# Side-chain swaps in a nanobody against a bacterial phosphatase

A tryptophan on a β-strand marks this site on the target, a serine/threonine-protein phosphatase from Propionibacteriaceae. The structures and binding effects described here may be plausible, but all are computed and none is measured.

Target sequence: MTEPQLEVAFGAASHQGLVRGANEDSYLTAPPVFLVADGMGGHSDGELASRAVVDAFSGLSSRRWLTPDLLVDAVARAASTVSGLHADGRRPGSTLTGVGLTQQGGLPCWLVFNIGDSRTHLLRDGELTQISVDHSAAARRGDPAVARNVITRALGAGLSRPVADQWLIPALVGDRIVLSSDGLGNEVTPELITAILLSTADARESSRALVQAALQAGGRDNVTVVVVECTGLVSTSAHSPSGATDTAPSGTDDTLREEEAS

Starting nanobody: DVQLVESGGGLVQPGGSLRLSCAASGFTVNSYTMGWFRQAPGKEREFIGAIRWSIGLIWYAYSEKGRFTISRDNSKNTLYLQMNSLRPEDTAVYYCAAGRGRWQDSGDFRYWGQGTLVTVSS

Numbering runs sequentially along each chain, not by an antibody scheme. Each step makes one swap in the reference, the best binder so far.

## 1. Position 57

What does tryptophan in place of Leu57, in the binder's CDR2 loop, do?

The variant ranks far worse. Leucine rests against target Leu122 and Thr129, whereas the tryptophan variant cannot be placed reliably on the target. The indole ring is probably too bulky.

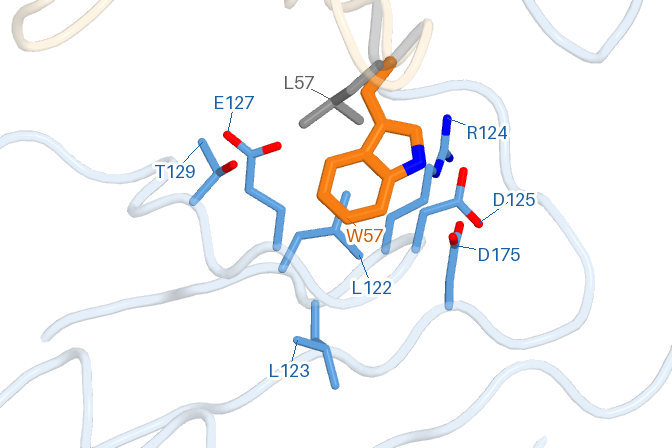
Tryptophan (orange) in place of Leu57 (gray), overlaid on the reference pose, with target residues including Leu122 and Thr129 in blue. The close-ups each come from a single predicted structure, whose polar contacts are dashed; the text goes by what most predictions agree on, which may be fewer bonds.

## 2. Position 57

How does glutamate in place of Leu57 fare?

This swap is computed to be highly unfavorable, and no dependable binding pose emerges. A charged group likely pays heavily for shedding water beside the target's nonpolar Leu122.

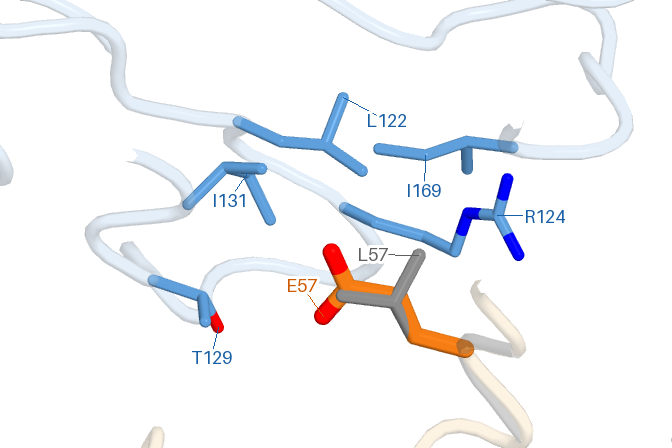
Glutamate in place of Leu57, overlaid on the reference pose near target Leu122, Arg124 and Thr129.

## 3. Position 52

What follows from lysine in place of Arg52 in CDR2?

The design ranks better and becomes the reference. Lysine keeps the salt bridge to target Glu127 and adds a hydrogen bond to target Thr129. The pose shifts, and the backbone of binder Gly66 loses its hydrogen bond to target Gln104. Lysine's compact charged tip may fit this strand better than arginine's broad one.

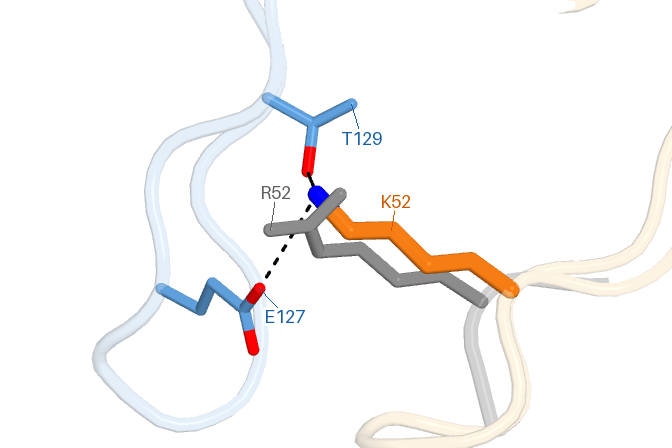
Lysine in place of Arg52, beside target Glu127 and Thr129.

## 4. Position 57

Where does tyrosine in place of Leu57 rank?

It ranks far worse. Leucine's fit against target Leu122 and Thr129 gives way to an uncertain placement of the binder. As with tryptophan, a rigid ring seems to need too much room.

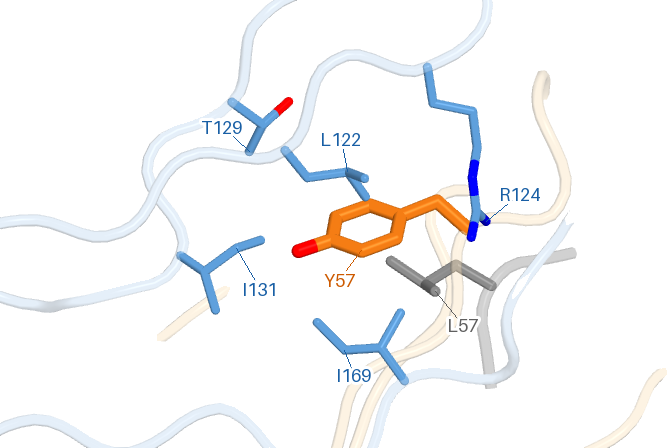
Tyrosine in place of Leu57, near target Leu122, Arg124 and Thr129.

## 5. Position 57

What about methionine in place of Leu57?

A weaker binder is expected. Methionine still meets target Leu122 but trades Thr129 for Ile131, and in the shifted pose binder Trp59 loses contact with target Ile169. A flexible nonpolar chain appears more tolerable than a ring or a charge, without matching leucine's branched shape.

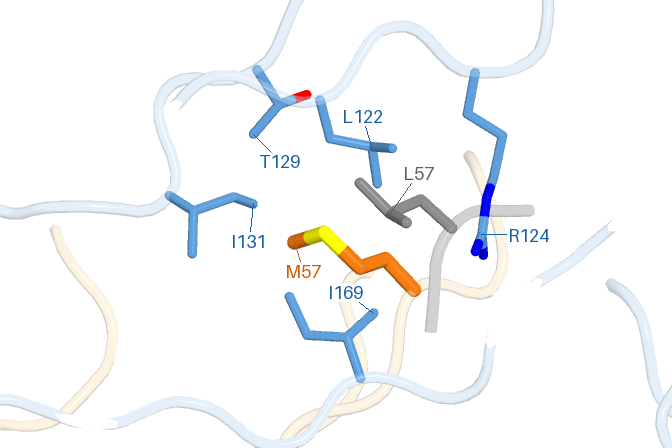
Methionine in place of Leu57, near target Leu122, Thr129 and Ile131.

## 6. Position 55

How does leucine in place of Ile55, in CDR2, compare?

The swap is computed to be favorable and joins Lys52 in the reference. Isoleucine touched target Arg124, Asp125 and Glu127; leucine keeps Arg124 and Glu127. As the binder resettles, its Gly56 backbone gains a hydrogen bond to target Arg124 and its Ile58 meets target Pro170 and Ser242, although its Ser54 loses a hydrogen bond to Glu127. Moving the branch away from the backbone may let the loop sit better.

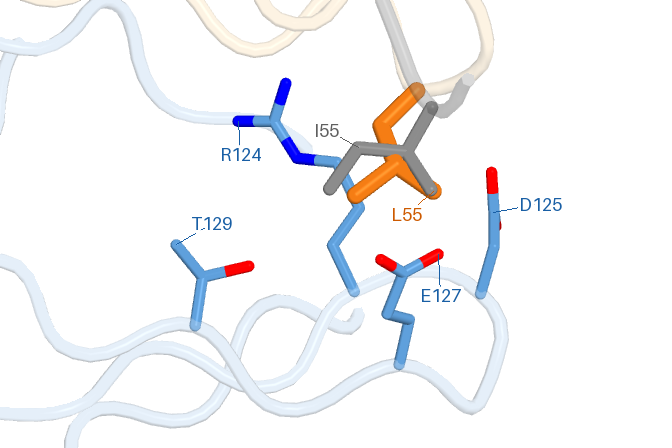
Leucine in place of Ile55, beside target Arg124, Asp125 and Glu127.

## 7. Position 103

What happens with threonine in place of Trp103 in CDR3?

The variant ranks worse. Tryptophan only grazes target Thr129 and Gln130, and threonine makes no lasting contact. The pose moves and binder Gln104 leaves target Val133, so the large ring may help indirectly by supporting CDR3.

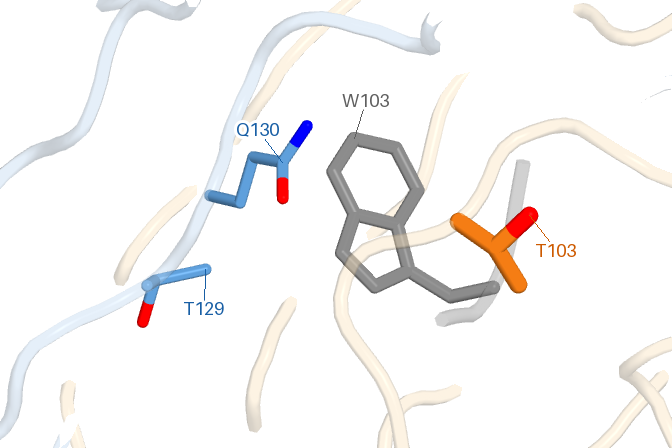
Threonine in place of Trp103, with target Thr129 and Gln130.

## 8. Position 104

What is the effect of serine in place of the binder's Gln104, also in CDR3?

This is expected to be a much weaker binder. Glutamine lies against target Val133 and Trp167. Serine keeps Trp167 and even hydrogen-bonds to it, but loses Val133. The shifted pose also undoes the Gly56 and Ile58 contacts gained in step 6. Serine is probably too short to span the patch.

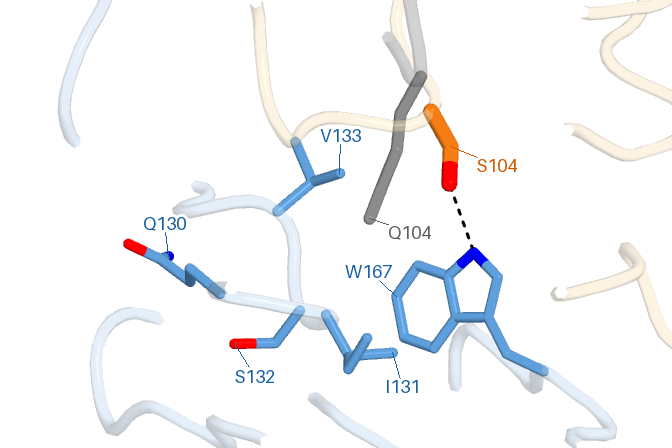
Serine in place of binder Gln104, near target Val133 and Trp167.

## 9. Position 52

With Leu55 present, how does arginine in place of Lys52 fare?

Restoring arginine is computed to be very unfavorable. Both residues form a salt bridge with target Glu127 and a hydrogen bond with Thr129, so their own contacts do not explain the gap. The cost may lie in the altered pose, which parts binder Ile58 from target Pro170 and binder Gln104 from target Val133.

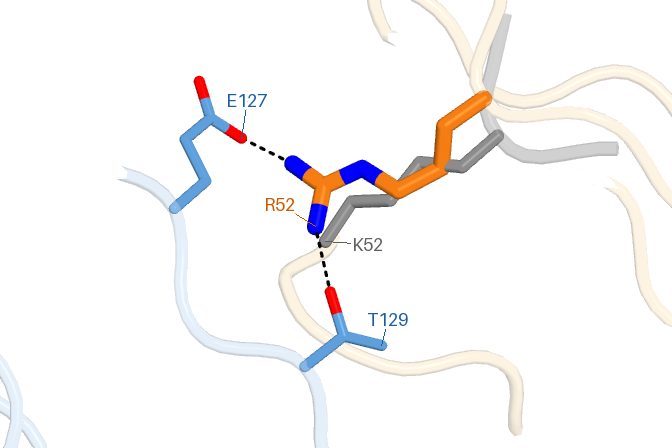
Arginine in place of Lys52, beside target Glu127 and Thr129.

## 10. Position 57

What does tyrosine in place of Leu57 do in the current reference?

It ranks far worse here too. Leucine now nestles against target Leu122, Arg124 and Thr129, while tyrosine again yields no trustworthy pose. The apparent size limit persists after the swap at position 55.

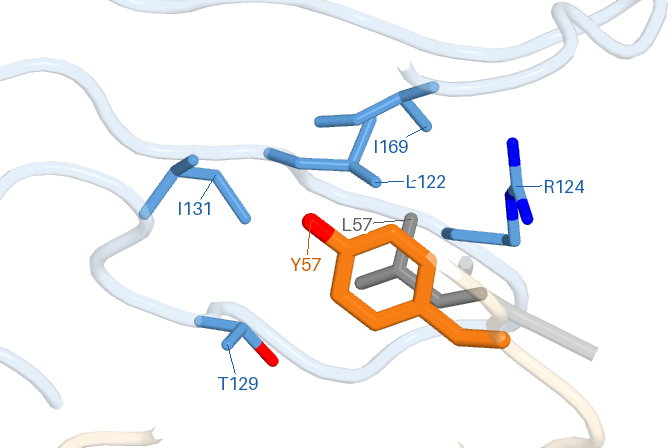
Tyrosine in place of Leu57, with target Leu122, Arg124 and Thr129.

## 11. Position 58

How does the design respond to threonine in place of Ile58 in CDR2?

Much weaker binding is expected. Isoleucine presses on target Pro170 and Ser242, whereas threonine only brushes Leu168 through Pro170. The binder shifts: its Gly56 loses target Arg124, and its Ser71 and Arg72 lose target Gly243, though its Gly66 regains the bond to target Gln104. Isoleucine's nonpolar bulk probably steadies this region.

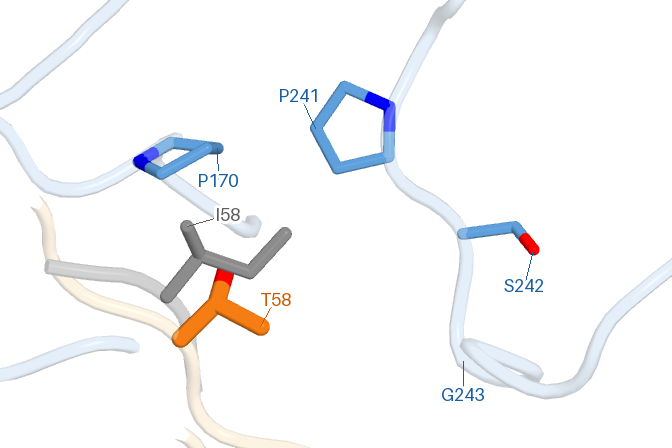
Threonine in place of Ile58, near target Pro170, Ser242 and Gly243.

## 12. Position 56

What comes of histidine in place of Gly56 in CDR2?

The result ranks far worse. The backbone hydrogen bond to target Arg124 survives, but the pose changes. Binder Ile58 loses target Ser242, and binder Ser71 and Arg72 lose target Gly243, while binder Asn74 picks up target Asp254. The loop may need glycine's small size or backbone freedom.

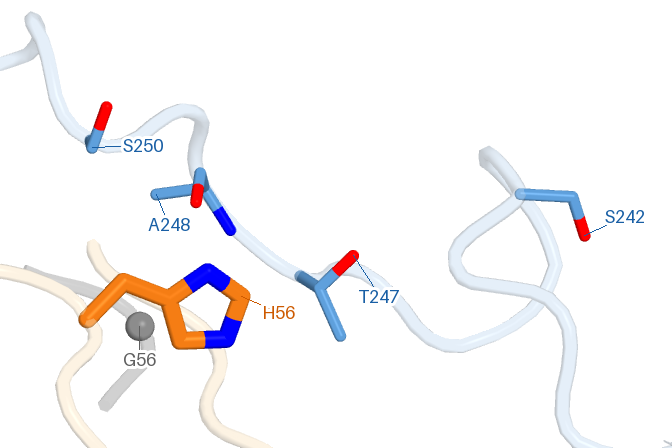
Histidine in place of Gly56, near target Ser242, Thr247, Ala248 and Ser250.

## 13. Position 58

Where does asparagine in place of Ile58 stand?

It is computed to be unfavorable. Firm contact with target Pro170 and Ser242 becomes glancing contact around both. Other contacts rearrange: binder Lys52 and Gly56 lose their hydrogen bonds to target Thr129 and Arg124, while binder Gln104 gains one to the backbone of target Gln166. As with threonine, a polar group seems a poor partner for the proline ring.

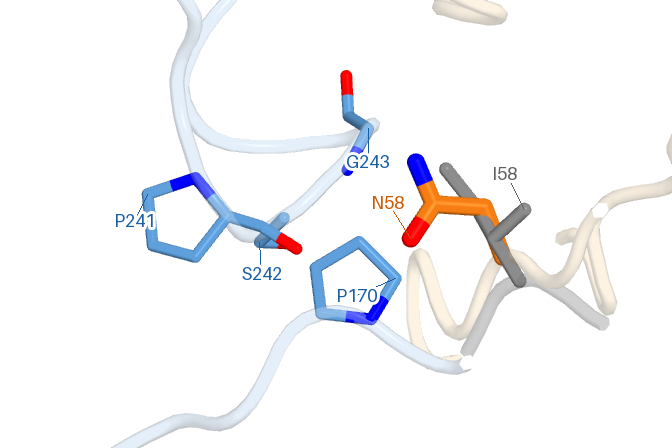
Asparagine in place of Ile58, near target Pro170, Pro241 and Ser242.

## 14. Position 104

How does leucine in place of the binder's Gln104 compare?

The variant is expected to be a far weaker binder. Glutamine contacts target Val133 and Trp167, but leucine merely skims Val133. In the new pose, binder Ile58 loses target Pro170, and binder Ser71 and Arg72 lose target Gly243. Taken with serine, this suggests that both reach and a polar tip matter.

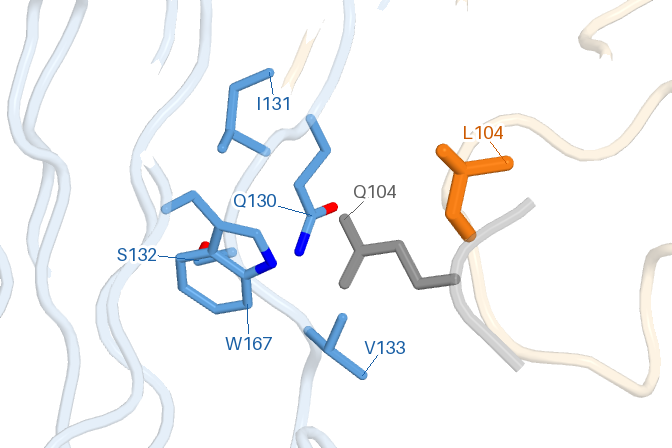
Leucine in place of binder Gln104, near target Val133 and Trp167.

## 15. Position 54

What does proline in place of Ser54 in CDR2 do?

It ranks far worse. Serine hardly contacts target Glu127, yet proline leaves the binder without a reliable pose. Proline restricts the backbone and removes its amide hydrogen, which may distort the loop.

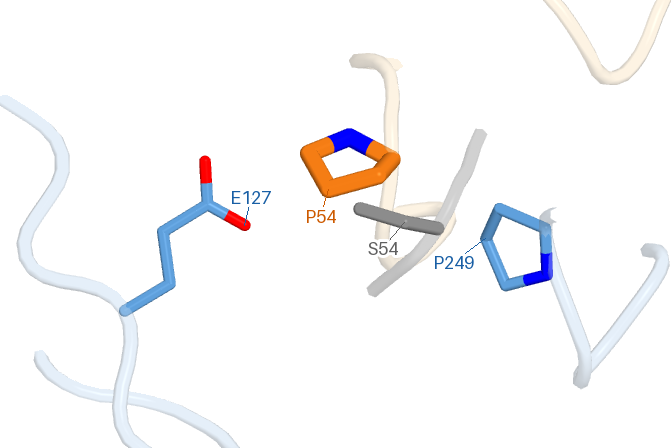
Proline in place of Ser54, with target Glu127 and Pro249.

## The resulting design

The best design carries lysine in place of Arg52 and leucine in place of Ile55. It ranks far better than the start, and its interface is predicted with moderate confidence.

Final nanobody: DVQLVESGGGLVQPGGSLRLSCAASGFTVNSYTMGWFRQAPGKEREFIGAIKWSLGLIWYAYSEKGRFTISRDNSKNTLYLQMNSLRPEDTAVYYCAAGRGRWQDSGDFRYWGQGTLVTVSS

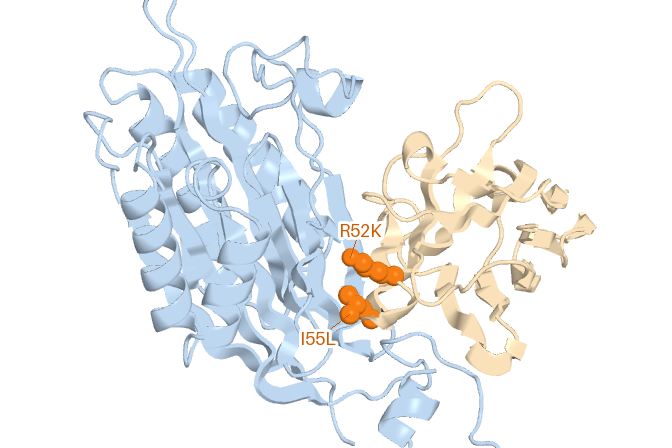
The whole final complex, with the target pale blue, the binder pale orange, and binder Lys52 and Leu55 as orange spheres.

## What this target wants from a binder

The predictions favor a closely fitted CDR2. They prefer lysine at 52 for target Glu127 and Thr129, leucine at 55 against target Arg124 and Glu127, and glycine at 56. Branched nonpolar side chains do best at the next positions: leucine at 57 against target Leu122, and isoleucine at 58 against target Pro170. In CDR3, they favor tryptophan at 103 and glutamine at 104, the latter spanning target Val133 and Trp167.

The modelled interface also rests on positions that no step varies. Binder Trp59 lies against target Trp167 and Ile169, while framework Tyr60 and Arg72 make backbone hydrogen bonds with target Leu168 and Gly243, respectively.

The predictions disfavor aromatic rings or negative charge at 57, and methionine there less severely. They also disfavor arginine at 52, proline at 54, histidine at 56, small polar residues at 58, threonine at 103, and serine or leucine at 104.